The target is a DUF2513 domain-containing protein from Pseudomonas, and the sequence used may represent a single domain of it. Its binding site comprises two helical patches and nearby loops. The binder is an antibody Fv, with VH and VL each numbered sequentially.

Target sequence: MKRDKELALRMLQVVQENADTEGMDLAHLRGALPGRHGVWTAEMIYHLGLLVEAGYLSKKAATDIDPTTVQLTWAGHDLIEQLMK

Starting design: VH: DVQLQESGPSLVKPSQTLSLTCSVTGDSFSNYTWSWIRKFPGNRLEYMGYVSRSGRTSYNPSLKSRISITRDTSKNQYYLDLNSVTTEDTATYYCANTYDFYWGQGTLVTVSA VL: DIVLTQSPATLSVTPGNSVSLSCRASQSVKQILHWYQQKSHESPRLLIKYAKTLESGIPSRFSGSGSGTDFTLSINSVETEDFGMYFCQQAGQLPYTFGGGTKLEIK

Here is the predicted structure of the unmutated complex.
């Protein structure tokens, strides 16, 4: 699979606009993207994985009380600015 | 596509428990969070609560002592129990998936002596 | 609870004209605000998700804007099938809440 910089930018921007200090519910990130709700495509899984592994997003796994969340990192903010040039 | 269908009694007496079933067909059950929403006479909508895929629940505080939402994944069914109903609980009840925006057709439940 | 105030309560319009419907939140819901249409005897239909994202299969004459507390649903060149109730819903904070609705009717 090839990197899609537009998709990566869209994911980062959704988190930037919607996360609070505790991050953003991963289900809301999926919902804000086009396509069938609740279904993560292989491309979306791939890009989420790249962004988390590279340190642009951090991911906190679900507990019995809290959903899986994502948060934009400092590097993630920098990448948004870089991709928007 | 996902289809949701509410079923249960259309008439319930005050002080009894209102019990409804949501049957889900079409897609993988595991991808959805299941909600109950009701519409009162006069078009006011109230989010009642949900049960998640993992079984975690969240209830509207206005209903917390009276509401229970449960699931049976083997039957692709979700359930609403609302205890101690009054005539003010008369409404059209919908099952819905709030994250995925699927809604059932709704079922009118009247609470009357 | 976050209160969503929709205005106007009723909006009378001649088909072909454009309209805007308002939804104001009592506190920020960021962009986690959805717009539904509900016609008589039907279930709500999602139009706009996350303030501005058009749902698949919804005509492009529908659009959404806003963030935080002030949101707008716009319909360019209203068609006869657009008449009905419109609700906003927030999912930024539990419990999720709905606006009181705007009735769009023929003038």
């Amino acid at each position: 699979m090839k990197r899609d910089k537009e998709l990566a930018l869209r994911m980062l921007q959704v988190v930037q606009e919607n996360a609070d200090t505790e991050g953003m519910d991963l289900a809301h990130l999926r919902g804000a993207l086009p396509g069938r709700h609740g279904v993560w495509t292989a491309e979306m899984i791939y890009h989420l994985g790249l962004l988390v592994e590279a340190g642009y997003l951090s991911k906190k796994a679900a507990t019995d009380i809290d959903p899986t969340t994502v948060q934009l990192t400092w590097a993630g903010h920098d990448l948004i600015e870089q991709l928007m040039k | 596509d996902v289809q949701l269908q509410e079923s249960g009694p259309s008439l319930v007496k005050p002080s009894q428990t209102l019990s409804l079933t949501c049957s889900v067909t079409g897609d993988s059950f595991s991808n959805y969070t299941w909600s109950w929403i009701r519409k009162f006479p006069g078009n006011r909508l109230e989010y009642m609560g949900y049960v998640s895929r993992s079984g975690r629940t969240s209830y509207n505080p206005s209903l917390k002592s009276r509401i229970s939402i449960t699931r049976d994944t083997s039957k692709n069914q979700y359930y609403l129990d609302l205890n101690s109903v009054t005539t003010e609980d008369t409404a059209t009840y919908y099952c819905a998936n709030t994250y995925d925006f699927y809604w059932g057709q709704g079922t009118l439940v009247t609470v009357s002596a | 609870d976050i209160v969503l105030t929709q205005s106007p309560a009723t909006l009378s319009v001649t088909p072909g004209n454009s309209v805007s419907l308002s939804c104001r939140a009592s506190q920020s819901v960021k962009q986690i605000l959805h717009w539904y249409q509900q016609k008589s005897h039907e279930s709500p239909r999602l139009l706009i998700k996350y303030a501005k994202t058009l749902e698949s299969g919804i005509p492009s004459r529908f659009s959404g804007s806003g963030s935080g507390t002030d949101f707008t649903l716009s319909i360019n060149s209203v068609e006869t099938e657009d008449f009905g109730m419109y609700f906003c819903q927030q999912a930024g904070q539990l419990p999720y809440t709905f606006g009181g609705g705007t009735k769009l009717e023929i003038k």

The site takes in target residues Glu17, Asn18, Ala27, His28, Gly31 and Ala32 in helices, and Ala19, Leu33, Arg36, His37, Gly38, Asp64 and Ile65 in loops. All structures and binding effects here are computed estimates, which only experiments could confirm. Each mutant is made from, and compared with, the running best. Initially this is the starting design, which has no reliably modelled binding mode.

## Mutant 1: VL Ile32Phe

VL Ile32Phe, in CDR-L1, comes out behind in the prediction. Neither the branched isoleucine nor the larger aromatic ring yields a dependable complex, so contacts cannot explain the difference.

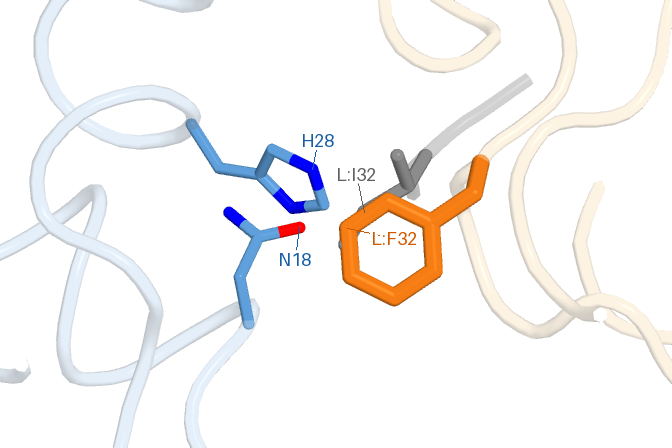
VL Ile32Phe beside target Asn18 and His28, with the old side chain in gray, the new one in orange and target residues in blue. Throughout, dashed lines are the polar contacts of just the one model drawn; only those that persist from model to model count as bonds in the text.

## Mutant 2: VL Lys30Glu/Glu55Ile

VL Lys30Glu/Glu55Ile is predicted to be harmful. It reverses a charge in CDR-L1 and removes one in CDR-L2. The binder's placement remains uncertain, and the two effects cannot be separated. The starting design stays the running best.

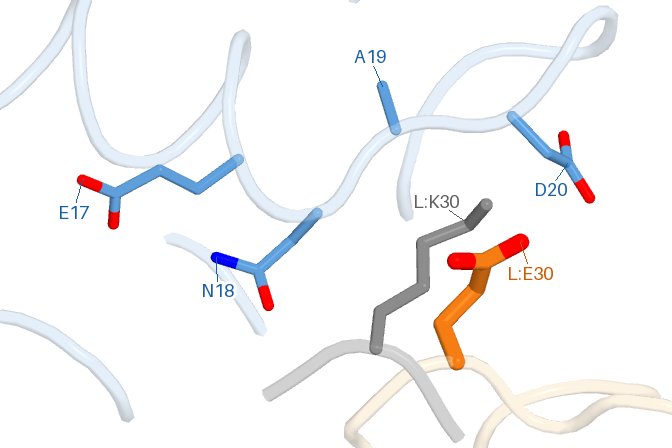
VL Lys30Glu with target Glu17, Asn18, Ala19 and Asp20.

## Mutant 3: VH Arg56His/VL Ala91Ser

VH Arg56His/VL Ala91Ser is predicted to be advantageous and becomes the running best. A defined binding mode now emerges, in which VH His56 (CDR-H2) grazes target Asp64 and Ile65, and VL Ser91 (CDR-L3) lightly meets target His28. A more compact side chain may suit the former loop, and a small polar one the histidine, but neither mutation is tested alone.

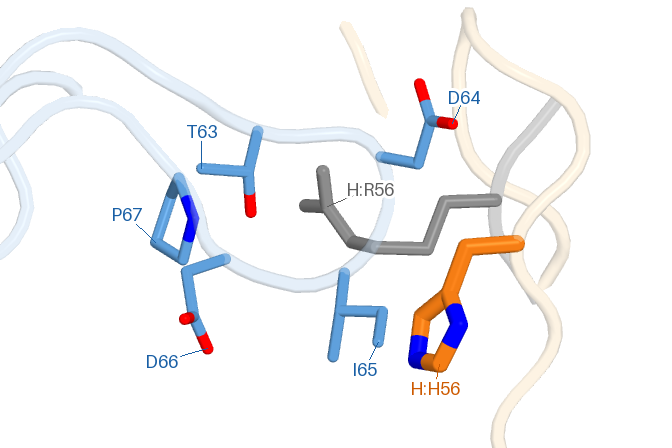
VH Arg56His with the target segment from Thr63 to Pro67.

## Mutant 4: VH Ser30Ile

VH Ser30Ile is predicted to be harmless, but offers no gain and is not kept. This CDR-H1 position makes no persistent target contact with either residue, which probably explains its indifference to a hydrophobic side chain.

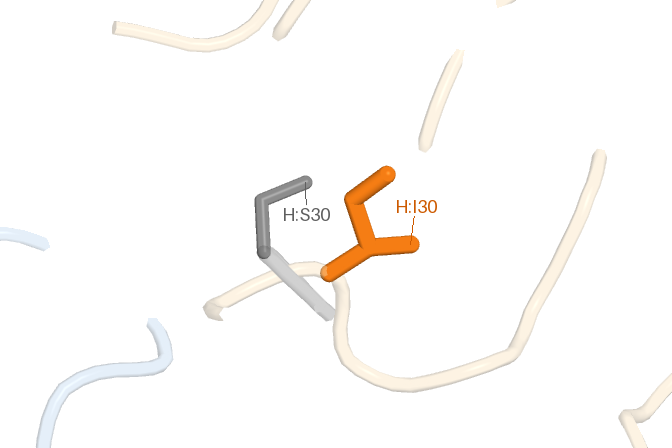
VH Ser30Ile, with no target residue near enough to show.

## Mutant 5: VH His56Asn/VL Tyr50Phe

For VH His56Asn/VL Tyr50Phe, the predicted effect is strongly negative. In the running best, VL Tyr50 (CDR-L2) hydrogen-bonds to target His28 and lies against His28, Gly31, Ala32 and His37, whereas VH His56 only brushes Asp64 and Ile65. The mutant has no dependable binding mode. Loss of the tyrosine hydroxyl is a plausible cause, although the VH mutation may contribute.

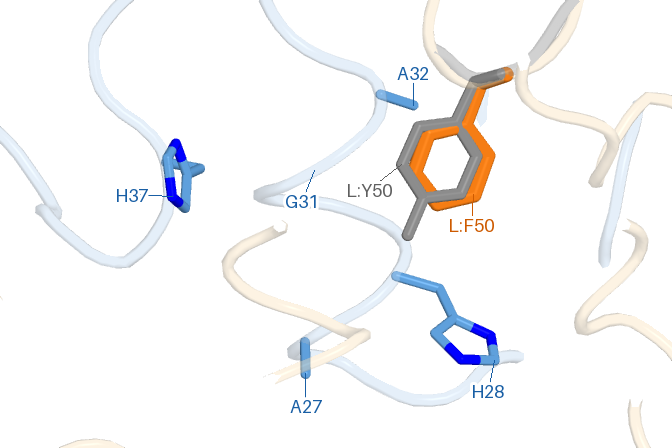
VL Tyr50Phe with target Ala27, His28, Gly31, Ala32 and His37.

## Mutant 6: VH Tyr99Ile

VH Tyr99Ile, in CDR-H3, is predicted to bind more tightly and is carried forward. The tyrosine hydrogen-bonds to target Asp25, rests against Ala27 and His37, and bonds to His37 through its backbone. Isoleucine only skims Ala27 and His28, but VH Tyr102 gains a hydrogen bond to the target His37 backbone. The smaller residue may let the loop settle more favorably.

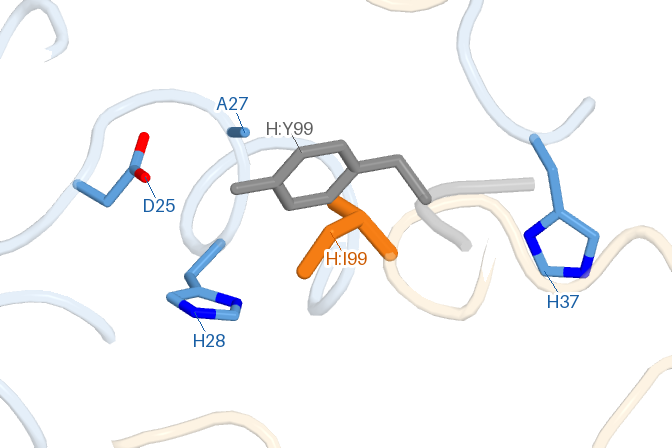
VH Tyr99Ile with target Asp25, Ala27, His28 and His37.

## Mutant 7: VH Tyr32Lys

VH Tyr32Lys comes out about level in the prediction and is not adopted. This CDR-H1 tyrosine hydrogen-bonds to target Asp25 and contacts Asp25, Ala27 and Pro67, while lysine finds no lasting partner. These interactions therefore seem dispensable.

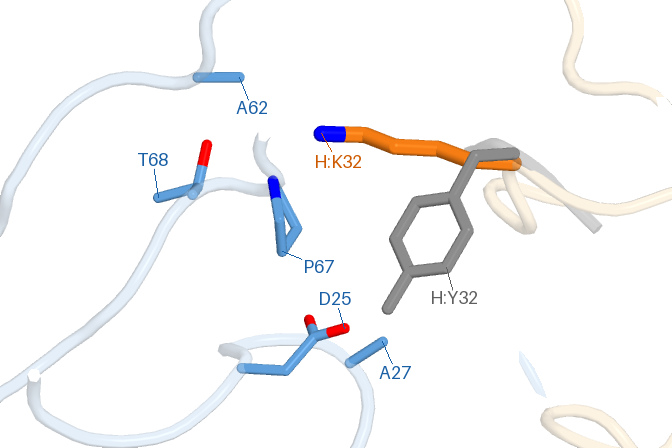
VH Tyr32Lys with target Asp25, Ala27, Ala62, Pro67 and Thr68.

## Mutant 8: VH Asp100Val

VH Asp100Val is predicted to be severely damaging. The aspartate, in CDR-H3, sits against target His37 and Gly38, and with valine the complex is no longer reliably modelled. A branched, nonpolar side chain may fit poorly beside this histidine and exposed backbone, or may distort the binder's loop.

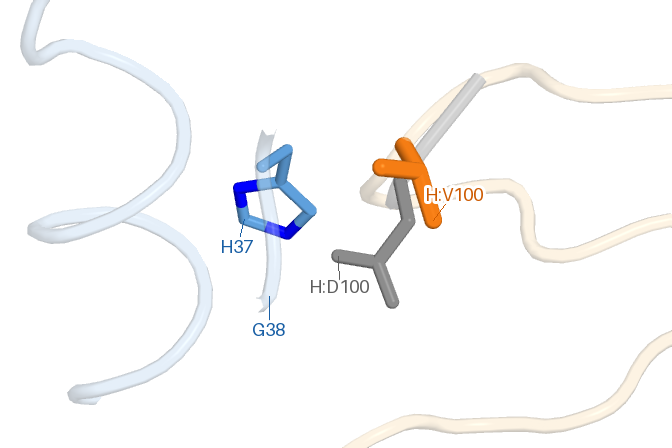
VH Asp100Val with target His37 and Gly38.

## Mutant 9: VH Thr98Ile

VH Thr98Ile comes out far ahead in the prediction and joins the running best. Neither residue steadily touches the target, and elsewhere VL Glu55 loses its packing against target His37, so the contacts do not explain the gain. Isoleucine might support the shape of CDR-H3 through packing within the antibody.

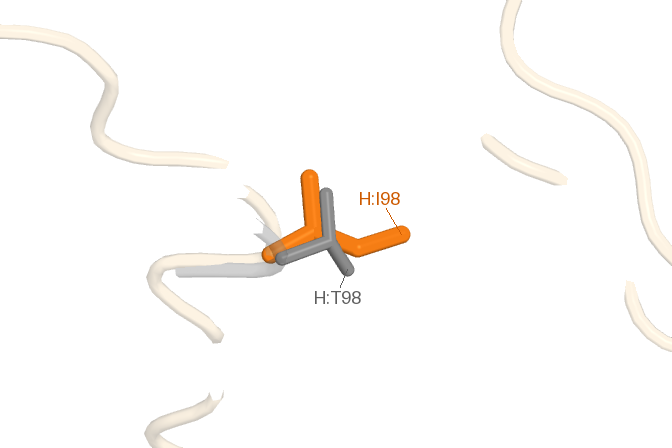
VH Thr98Ile, with no target residue close enough to be drawn.

## Mutant 10: VL Tyr50His

VL Tyr50His is predicted to bind much more weakly. The tyrosine's hydrogen bond to target His28 and its packing on His28, Gly31 and Ala32 give way to an uncertain binding mode. Histidine is also aromatic and polar, but is probably too short to cover this helix face and make the same bond.

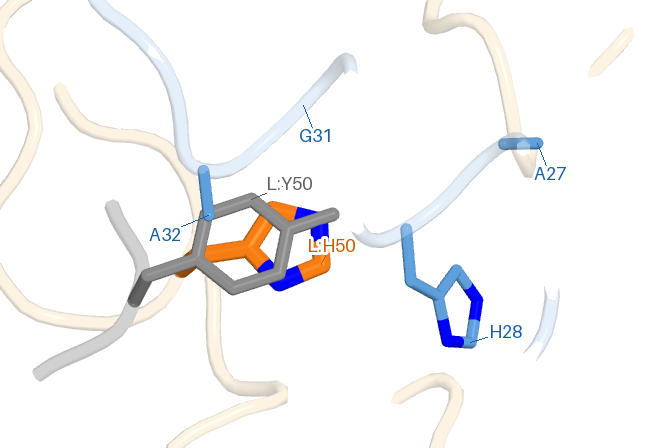
VL Tyr50His with target Ala27, His28, Gly31 and Ala32.

## Mutant 11: VH Ser58Asn

VH Ser58Asn is predicted to be tolerated, without benefit, and serine stays. Neither residue at this CDR-H2 position holds a target contact. Elsewhere, target His37 gains a hydrogen bond from the VH Asp100 backbone and loses packing with VL Lys49, with little apparent net effect.

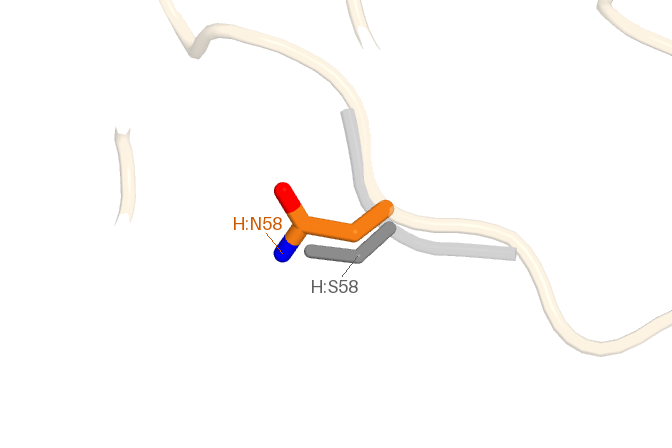
VH Ser58Asn, which has no target residue nearby to display.

## Mutant 12: VH Asp100Gly/VL Tyr50Val/Thr53Arg

VH Asp100Gly/VL Tyr50Val/Thr53Arg falls far behind in the prediction. Beforehand, VH Asp100 lightly meets target His37 and Gly38, VL Tyr50 bonds to His28 and covers its helix, and VL Thr53 grazes Ala32. Afterwards, no reliable complex remains. Two previously sensitive positions change together with a third, so the loss cannot be assigned to any one.

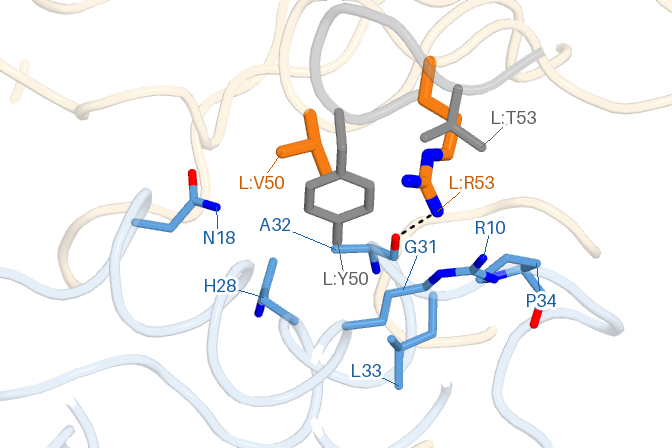
VL Tyr50Val/Thr53Arg with target Arg10, Asn18, His28 and Gly31 to Pro34.

## Mutant 13: VH Ile99Lys

VH Ile99Lys is predicted to be very harmful. Lysine replaces light contact with target Ala27 and His28 by a salt bridge to Asp25. However, VL Lys49 now packs on target Gly31 and approaches the like-charged Arg30, while VL Lys30 leaves target Asp20. Repulsion, and the cost of stripping water from the new lysine, may outweigh the ion pair.

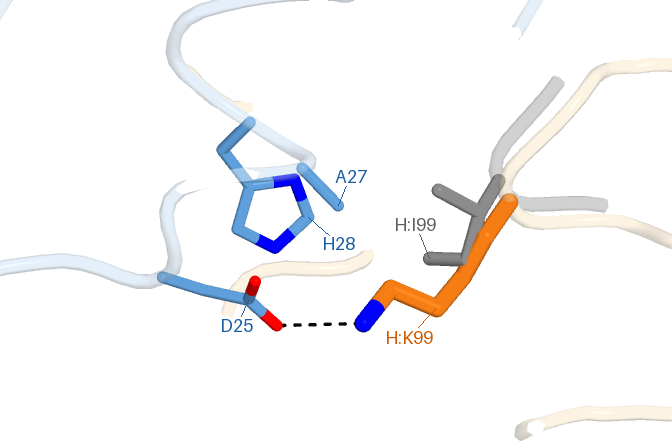
VH Ile99Lys with target Asp25, Ala27 and His28.

## Mutant 14: VL Thr53Ser

For VL Thr53Ser, the predicted effect is neutral, and threonine is retained. Both side chains just reach target Ala32 from CDR-L2, suggesting that the methyl group adds little. As in mutant 11, target His37 gains a bond to the VH Asp100 backbone and loses packing with VL Lys49.

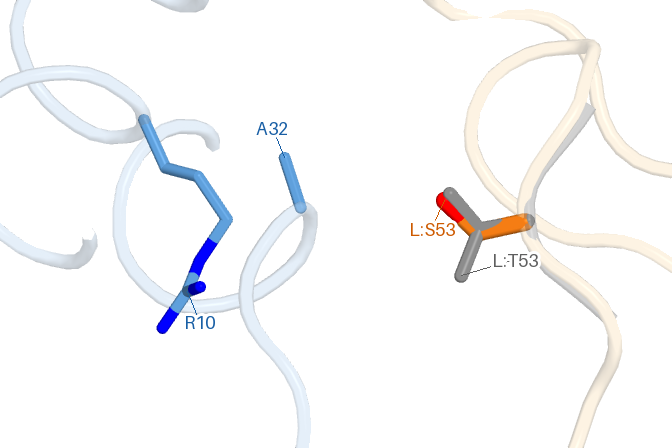
VL Thr53Ser with target Arg10 and Ala32.

## Mutant 15: VH Gly26Ser/Tyr32Lys/VL Gln93Arg

VH Gly26Ser/Tyr32Lys/VL Gln93Arg is predicted to be helpful, and all three mutations are kept. VH Tyr32 has no steady contact by this stage, whereas Lys32 hydrogen-bonds to the target Gly38 backbone. VH position 26 and VL position 93 lack lasting target contacts before and after. Elsewhere, VH Ser54 bonds to the target Asp64 backbone, VH Asp100 packs on His37, and VL Lys30 loses Asp20. The new backbone bonds may help, but Tyr32Lys alone was neutral in an earlier background, so no single mutation can be credited.

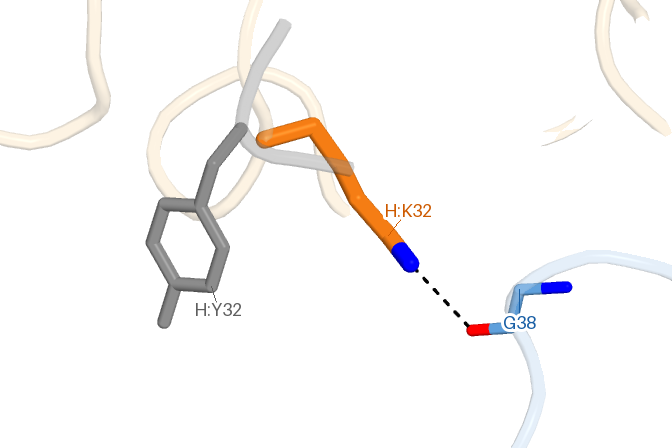
VH Tyr32Lys with target Gly38.

## Mutant 16: VL Ile32His

VL Ile32His is predicted to be highly damaging. Isoleucine rests against target Asn18 and His28, and with histidine the binder's placement becomes unreliable. Phenylalanine also fared worse here, suggesting that this space suits a branched aliphatic side chain better than a flat ring.

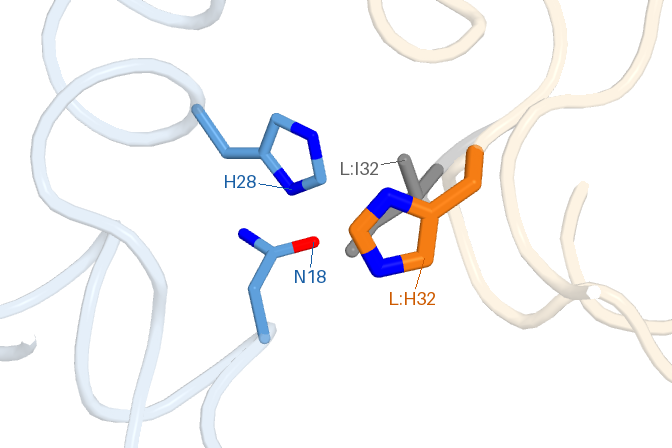
VL Ile32His with target Asn18 and His28.

## Final design and target preferences

The overall best is mutant 15, carrying VH Gly26Ser/Tyr32Lys/Arg56His/Thr98Ile/Tyr99Ile and VL Ala91Ser/Gln93Arg. It comes out far ahead of the start in the prediction, with a confidently modelled interface.

Final sequence: VH: DVQLQESGPSLVKPSQTLSLTCSVTSDSFSNKTWSWIRKFPGNRLEYMGYVSRSGHTSYNPSLKSRISITRDTSKNQYYLDLNSVTTEDTATYYCANIIDFYWGQGTLVTVSA VL: DIVLTQSPATLSVTPGNSVSLSCRASQSVKQILHWYQQKSHESPRLLIKYAKTLESGIPSRFSGSGSGTDFTLSINSVETEDFGMYFCQQSGRLPYTFGGGTKLEIK

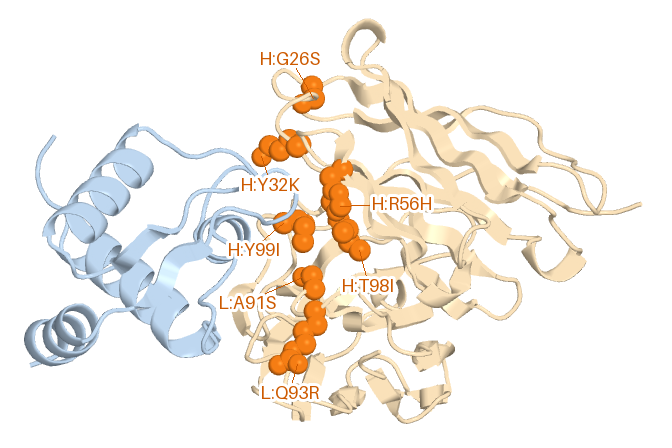
The whole final complex, with the target in pale blue, the binder in pale orange and side chains that differ from the start as orange spheres.

The predictions favor an interface centered on target His28 and His37. Around His28, they favor tyrosine at VL 50, for its ring and hydrogen bond, and aliphatic isoleucine at VL 32, with the VL Ser91 backbone adding a bond. VL Lys30 and Gln31 extend this patch to target Asn18 and Glu17.

Target His37 is surrounded by VH Asp100, Phe101 and Tyr102 and by VL Lys49 and Glu55, which combine packing with polar contacts. Exposed target backbone suits side chains that can hydrogen-bond: VH Tyr102 at His37, VH Lys32 at Gly38, VH Ser54 at Asp64, and VL Lys49 at Gly31 and Leu33. VH His56 packs on target Ile65. Isoleucine is favored at VH 98 and 99, despite making little or no direct contact.

The predictions argue against replacing VL Tyr50 or VH Asp100, placing a ring at VL 32, or introducing lysine at VH 99, even though it forms a salt bridge with target Asp25.